Nanobody substitutions against a bacterial Se/S carrier-like protein

The target is a bacterial putative Se/S carrier protein-like domain-containing protein, or possibly one domain of it.

Target sequence: MAQGVILFPSIHFALRAEKLVKQKGILHKLIPVPRHLSSDCGVCLRVPWEKKEEVLGILGQGSVKVDGAHPLPDKS

Starting nanobody, numbered sequentially rather than by an antibody scheme: EVQLVESGGGLVQPGRSLTLSCAASGFSIINAPRGWYRQAPGKQRELVAAIDRGGTDYADSVKGRFTISRDNAKNSIYLQMNSLRPEDTALYYCAAFSARRSQLYWGQGTQVTVSS

Here is the predicted structure of the unmutated complex.
Amino acid sequence: MAQGVILFPSIHFALRAEKLVKQKGILHKLIPVPRHLSSDCGVCLRVPWEKKEEVLGILGQGSVKVDGAHPLPDKS
Amino acid sequence: EVQLVESGGGLVQPGRSLTLSCAASGFSIINAPRGWYRQAPGKQRELVAAIDRGGTDYADSVKGRFTISRDNAKNSIYLQMNSLRPEDTALYYCAAFSARRSQLYWGQGTQVTVSS
């Protein structure tokens, strides 16, 4: 399953995002921001990349600020 | 073993102040995203105050009354709560994210009750 991360300006938004995504039943995990990415917040939300647009929609409706969304390398 | 331990809660009258402490063991909280959350009876857990490299953030309901701070030497964070109201009554939790363990940790909570 291809994965990606959503970046946030603070842990407040990361935790709000995790709560909203959890309520919608979308697979997710809080992880450290990958080394090749930078963020003011050291934690980000990992989600299935096929769910990226759905997640961004949920976060937008919940007024959660995001700093970006990035795919992660696949493993086969 | 990673542990977060809250202390400083109690029963106080409206308008008074309390200082909560959260001491971390098993990892350094100093560079970790961390914060204070609370849960009132019958309600969902909500943000009170958070701190990370991007700065501090407060819930609107506590802004100007509560201040999050840190003590690097004691591996601890604090919540100074001024002008307490009955609506601030809740179980207060400390939370911190450990990059090393890729895991969010919560304390057991400390009760704050504001009542006449």
């Amino acid at each position: 399953m291809a994965q990606g991360v959503i970046l946030f300006p603070s842990i407040h938004f990361a935790l709000r995002a995790e709560k909203l995504v959890k309520q919608k039943g979308i697979l997710h995990k809080l992880i450290p921001v990958p080394r090749h990415l930078s963020s003011d917040c050291g934690v980000c939300l990992r989600v299935p990349w096929e769910k990226k647009e759905e997640v961004l929609g949920i976060l937008g409706q919940g007024s959660v600020k995001v700093d970006g969304a990035h795919p992660l390398p696949d493993k086969s | 073993e990673v542990q977060l331990v809250e202390s400083g809660g109690g029963l106080v009258q409206p308008g008074r102040s309390l200082t909560l402490s959260c001491a971390a063991s098993g990892f350094s909280i100093i560079n970790a995203p961390r914060g204070w959350y609370r849960q009132a009876p019958g309600k969902q857990r909500e943000l009170v105050a958070a701190i990370d490299r991007g700065g501090t953030d407060y819930a609107d309901s506590v802004k100007g009354r509560f201040t999050i701070s840190r003590d690097n030497a004691k591996n601890s964070i604090y919540l100074q709560m001024n002008s307490l109201r009955p609506e601030d009554t809740a179980l207060y939790y400390c939370a911190a994210f450990s990059a090393r363990r890729s895991q969010l940790y919560w304390g057991q909570g400390t009760q704050v009750t504001v009542s006449s």

Every structure and binding outcome here comes from computation, not measurement.

1. The starting binder has no reliably modelled position on the target, so the contacts of its CDR3 residue S102 are unknown. Does S102F tend to improve or spoil predicted binding? It tends to spoil it. The variant cannot be placed reliably either, so contacts offer no explanation, and S102 stays.

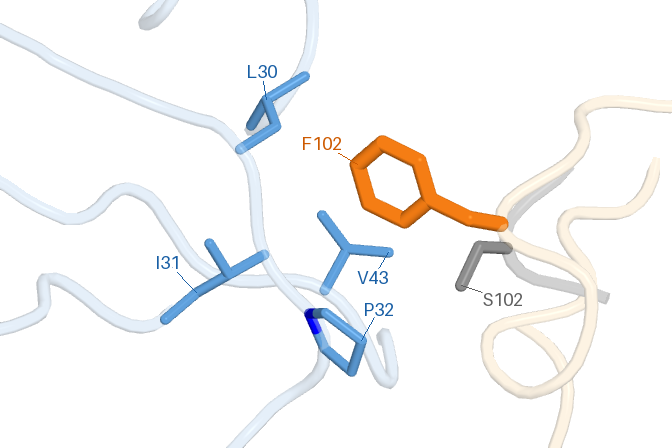
S102F near target L30, I31, P32 and V43, with the old binder laid onto the new pose, the old side chain gray, the new one orange and target residues blue. Dashes in these pictures mark polar contacts in a single prediction; some don't hold up in repeat predictions, and the text doesn't count them.

2. In the binder's CDR2, D57S replaces an acid of unknown contacts with a small neutral residue: gain, loss or wash? A predicted loss. The binding position remains uncertain, so a role for the negative charge is only a guess. The substitution is dropped.

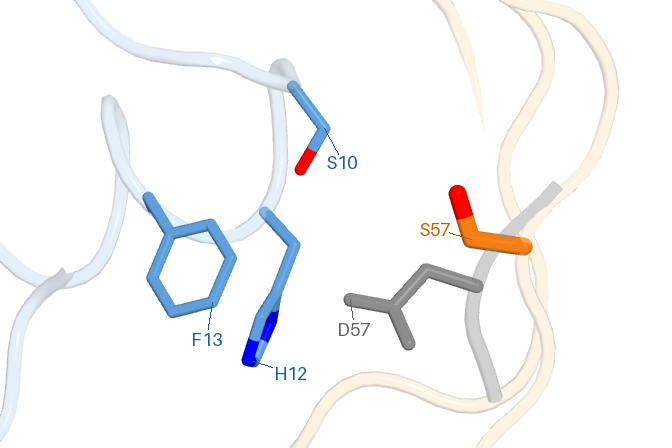
D57S beside target S10, H12 and F13.

3. Would S102Y, which keeps a hydroxyl at this unplaced CDR3 position but mounts it on a ring, make a stronger or weaker candidate? Weaker, the prediction suggests. No trustworthy contacts emerge, although two losses with aromatic residues hint that a bulky ring is unwelcome here. The binder keeps S102.

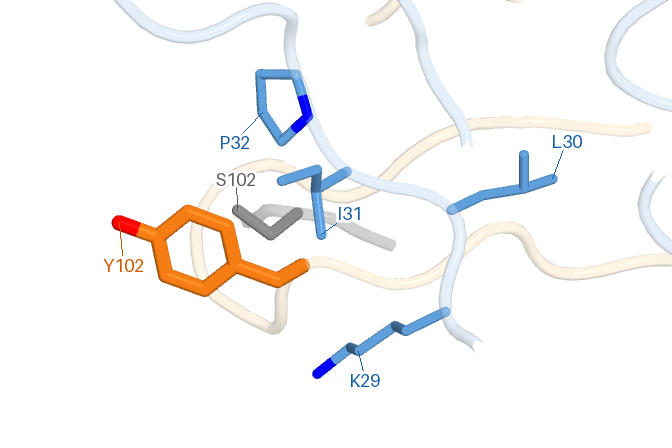
S102Y beside target K29, L30, I31 and P32.

4. F97V shrinks a CDR3 aromatic residue whose partners are not established. Does it outperform the best design so far, still the start? No, it is predicted to underperform. Losing hydrophobic surface may matter, but there is no dependable complex in which to check. F97 stays.

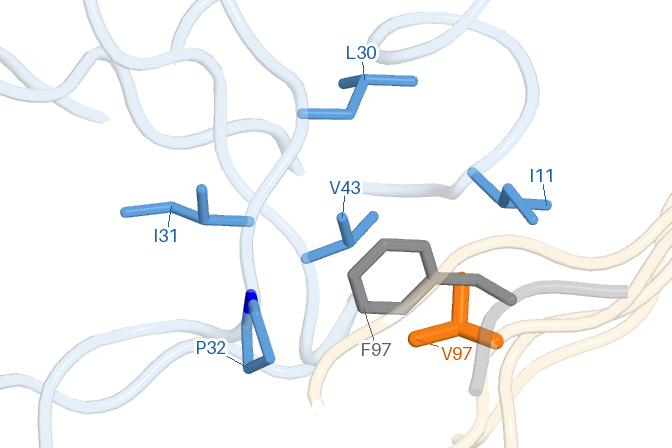
F97V among target I11, L30, I31, P32 and V43.

5. The contacts of the binder's R34, in CDR1, are likewise unknown. Would R34M make binding worse or better? Neither, as computed, and the placement is still unsettled. Removing the charge while keeping a long side chain apparently changes little, so the start is retained.

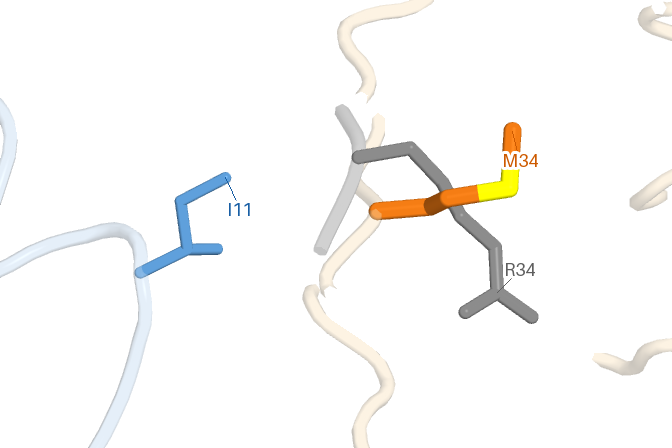
R34M near target I11.

6. What does L104N, which turns a CDR3 leucine of uncertain contacts into a polar amide, do to the modelled strength of the complex? It weakens it. The position may prefer a hydrophobic residue, though neither structure is reliable enough to show why. L104 stays.

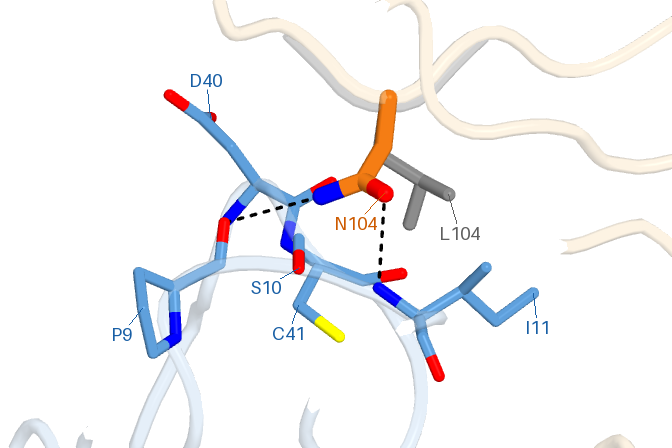
L104N near target S10, I11, D40 and C41, with the old binder laid onto the new pose.

7. The binder's A50, in CDR2, has no known partner at this stage. Does enlarging it with A50L improve or spoil predicted binding? It spoils it. Leucine may need more room than is available, but the variant's position is too uncertain to confirm that. The start remains the best design so far.

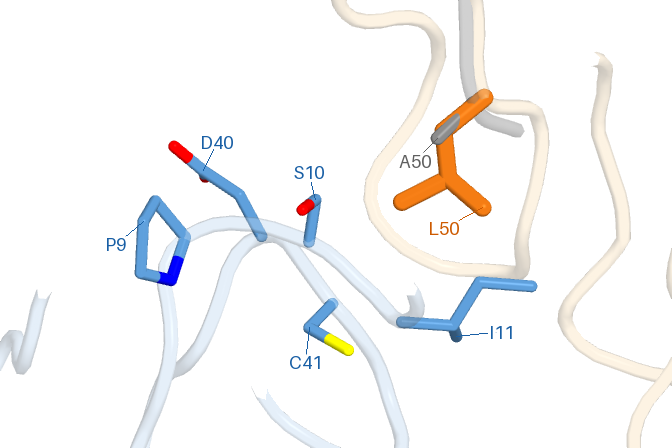
A50L near target S10, I11, D40 and C41, with the old binder laid onto the new pose.

8. D57E lengthens the unplaced CDR2 acid by one methylene group: gain, loss or wash? A predicted gain. The complex is now modelled with confidence, and the binder's E57 hydrogen-bonds to target S10 while resting against target H12. The extra reach probably brings the carboxylate within range of the serine. This becomes the best design so far.

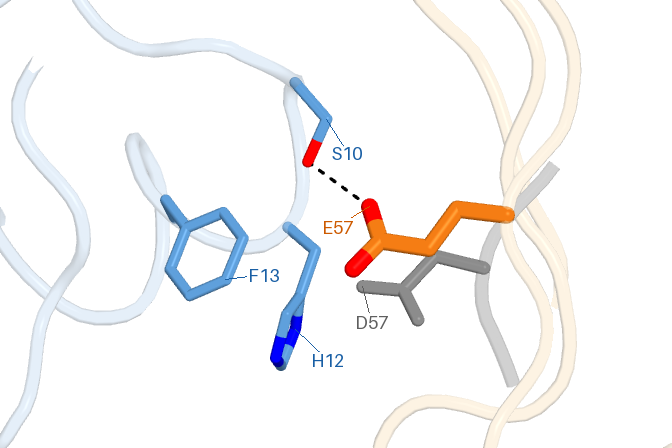
D57E beside target S10, H12 and F13.

9. The binder's F97 can now be seen nestling against target L30, I31, P32 and V43. Would F97Y be a stronger or weaker candidate? Far weaker, by prediction, and it no longer has a dependable position on the target. Tyrosine adds only a hydroxyl, but that polar group is probably costly to fit into such a nonpolar patch. F97 is kept.

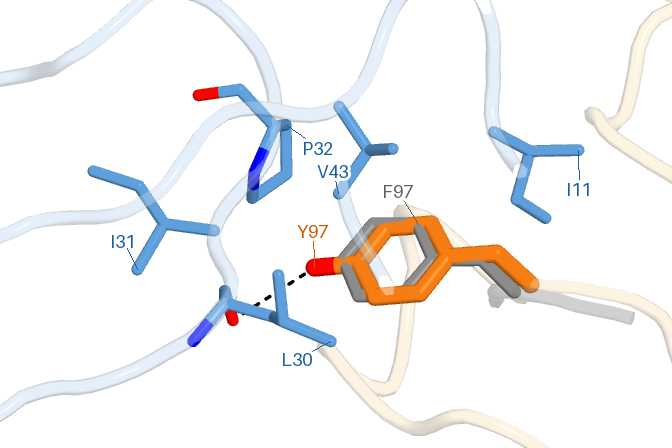
F97Y among target I11, L30, I31, P32 and V43.

10. In CDR1, R34 only grazes target I11. Does R34A outperform the best design so far? Yes, by a wide predicted margin. A34 also just brushes I11, and the binder's E57 stops resting against target H12, so direct contacts do not explain the gain. Since methionine made no difference in the starting design, relief from bulk seems likelier than loss of charge. R34A is carried forward with D57E.

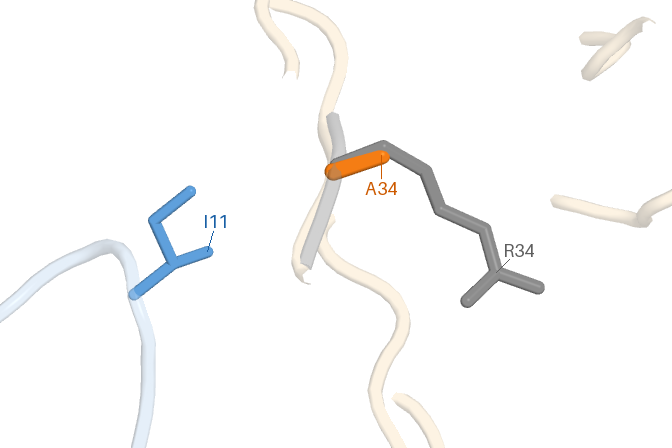
R34A near target I11.

11. Given the binder's marginal contact between A34 and target I11, would A34V make binding worse or better? Worse, in the model. V34 holds no consistent contact with the target, although the binder's R53 gains a backbone-to-backbone hydrogen bond with target D40 and contact with target G42. The branched side chain may shift nearby loops, and added contacts need not mean a better fit overall. A34 stays.

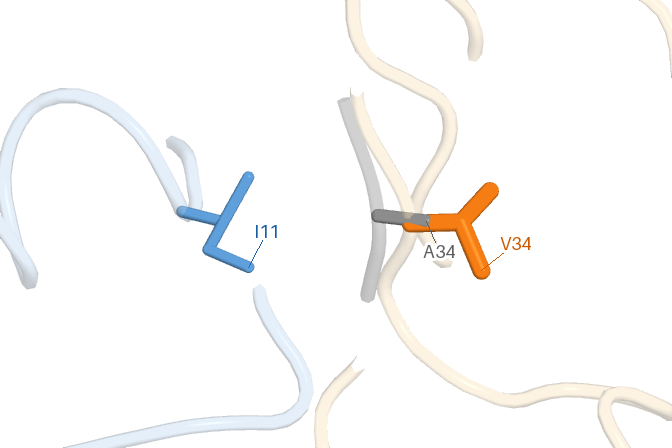
A34V near target I11.

12. The binder's S102 now makes a backbone hydrogen bond to target K29. What does S102Q do to the computed strength of the complex? Nothing notable. Q102 gives up that bond and leans on target P32, plausibly an even trade. A flexible polar chain seems tolerable where aromatic rings, tried in the starting design, were not. S102 is retained.

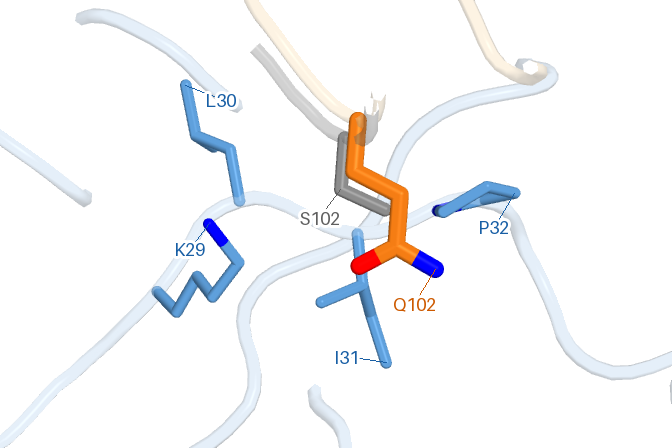
S102Q beside target K29, L30, I31 and P32.

13. In CDR3, A99 sits against target P32. Does A99V tend to improve or spoil predicted binding? It tends to spoil it. V99 meets the same proline and gains no other partner, so the contacts leave the loss unexplained. Perhaps a methyl group already fills the space. A99 stays.

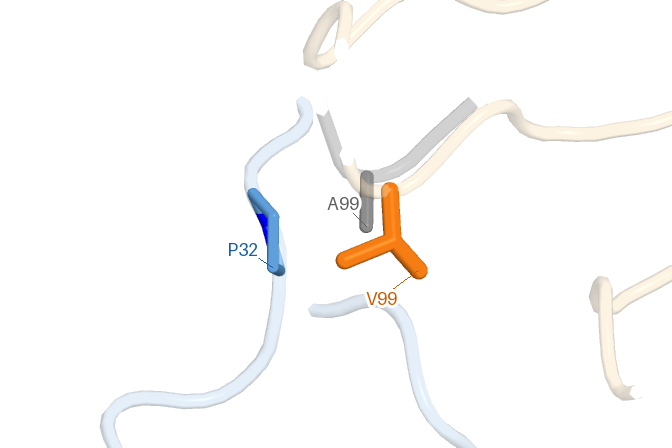
A99V beside target P32.

14. F97L keeps a hydrophobic side chain where the binder meets target L30, I31, P32 and V43: gain, loss or wash? A large predicted loss, with no reliable placement left. As valine, tyrosine and leucine all fall short, the patch probably needs both the broad, flat shape of phenylalanine and its lack of polarity. F97 stays.

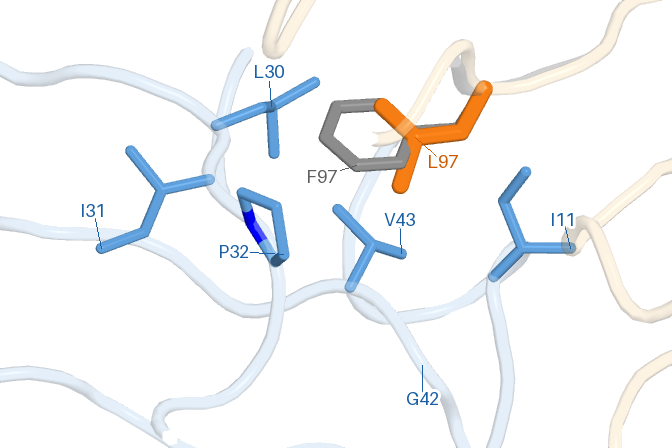
F97L near target L30, I31, P32 and V43, with the variant laid onto the earlier design's pose.

15. The binder's E57 hydrogen-bonds to target S10. Would E57S, also capable of hydrogen bonding, be a stronger or weaker candidate? Much weaker, the model indicates. S57 scarcely reaches S10, and the binder's D52 loses its hydrogen bond to the backbone of target G42. Serine seems too short, and losing this anchor may loosen the rest of CDR2. E57 is kept.

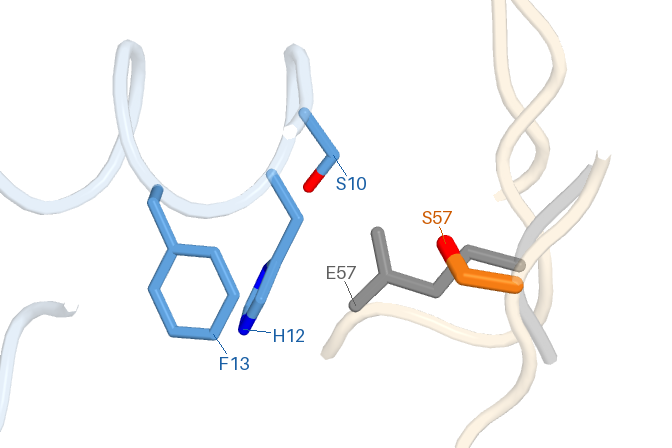
E57S beside target S10, H12 and F13.

16. E57Y offers a longer, hydroxyl-bearing replacement for the glutamate bonded to target S10. Does it outperform the best design so far? No, it is predicted to underperform badly, and its position on the target becomes uncertain. Length alone appears insufficient, and the position probably favors glutamate's combination of reach, flexibility and a carboxylate. E57 stays.

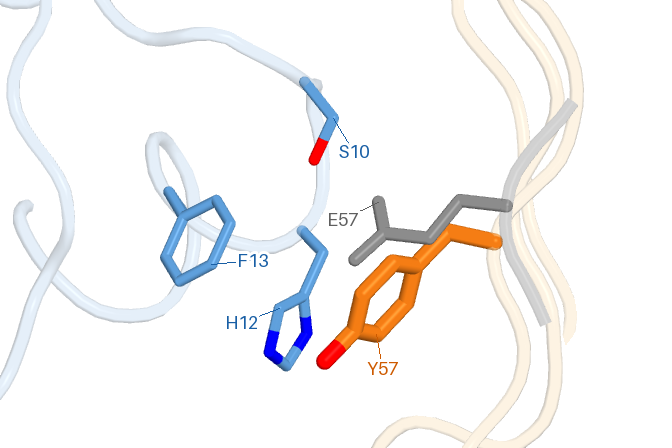
E57Y beside target S10, H12 and F13.

17. In CDR3, L104 touches L15 on a target helix. Would L104F make binding worse or better? Better, as modelled. F104 keeps that contact and also reaches target I11, L30 and V43, while the binder's A50 settles against I11. The larger ring likely bridges hydrophobic residues of the helix and strands, consistent with the earlier loss from polar asparagine. L104F joins the best design so far.

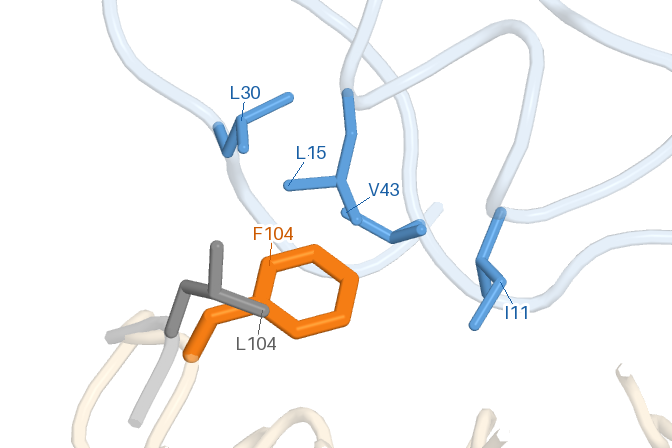
L104F among target I11, L15, L30 and V43.

18. G54, in CDR2, forms a backbone-to-backbone hydrogen bond with target D40. What does G54L do to the predicted strength of the complex? It weakens it greatly. L54 lies against D40, but the hydrogen bond is gone. Glycine probably allows a turn or close approach that leucine cannot, and a greasy side chain is a poor partner for an acid. G54 is kept.

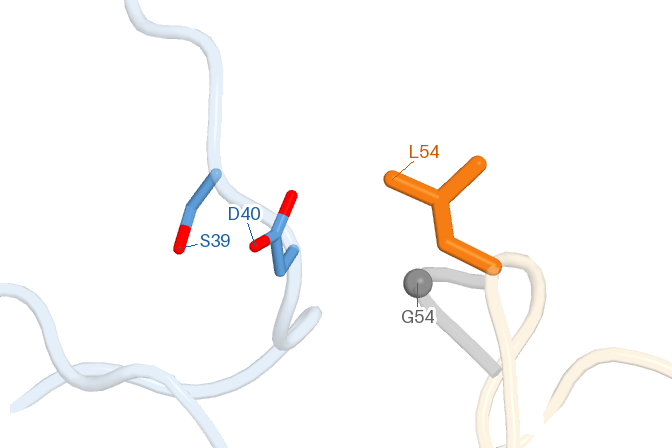
G54L beside target S39 and D40.

19. In CDR1, P33 fits against target I11, G42 and V43. Does P33Y improve or spoil expected binding? It spoils it severely, and the binder can no longer be placed with confidence. Tyrosine is probably too large for this close contact, and losing proline's rigidity may also unsettle the loop. P33 stays.

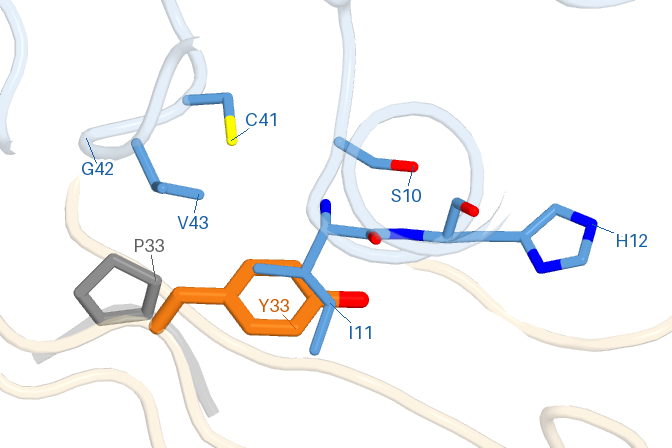
P33Y near target I11, C41, G42 and V43, with the variant laid onto the earlier design's pose.

The best design overall is design 17, which carries R34A, D57E and L104F. It ranks far above the start in predicted binding, and its interface is modelled with confidence.

Its sequence: EVQLVESGGGLVQPGRSLTLSCAASGFSIINAPAGWYRQAPGKQRELVAAIDRGGTEYADSVKGRFTISRDNAKNSIYLQMNSLRPEDTALYYCAAFSARRSQFYWGQGTQVTVSS

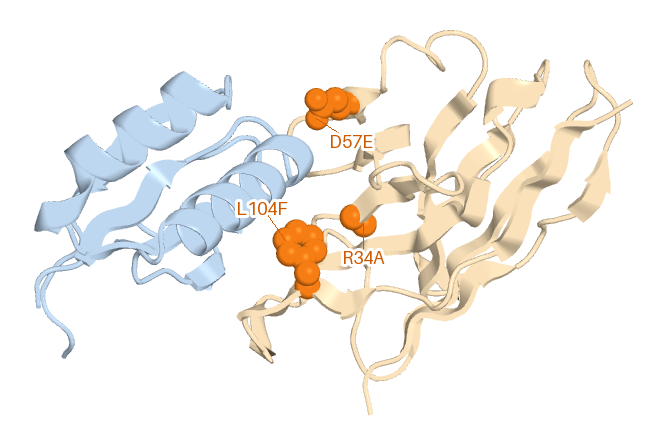
The whole final complex, with the target pale blue, the binder pale orange and the side chains that differ from the start as orange spheres.

Against this target, the predictions favor a hydrophobic center built on two binder phenylalanines. F97 covers target L30, I31, P32 and V43, while F104 spans target I11, L15, L30 and V43. Compact binder residues fit around them: P33 against target I11, G42 and V43, A50 against I11, and A99 against P32. Alanine is also favored at binder position 34, despite making little contact. In the framework, Y37 and W106 meet target L15 and L47 meets target H12, though no substitution tests their importance.

The favored polar contacts come mainly from CDR2. Binder position 57 needs glutamate to reach target S10, G54 pairs its backbone with target D40, and D52 bonds to the backbone of target G42. Binder position 102, in CDR3, accepts either serine or glutamine.

The predictions argue against added bulk at binder positions 33, 34, 50, 54 and 99, aromatic rings at 102 and a polar amide at 104. They also disfavor a smaller or hydroxyl-bearing replacement for F97, and a shorter or aromatic one for E57.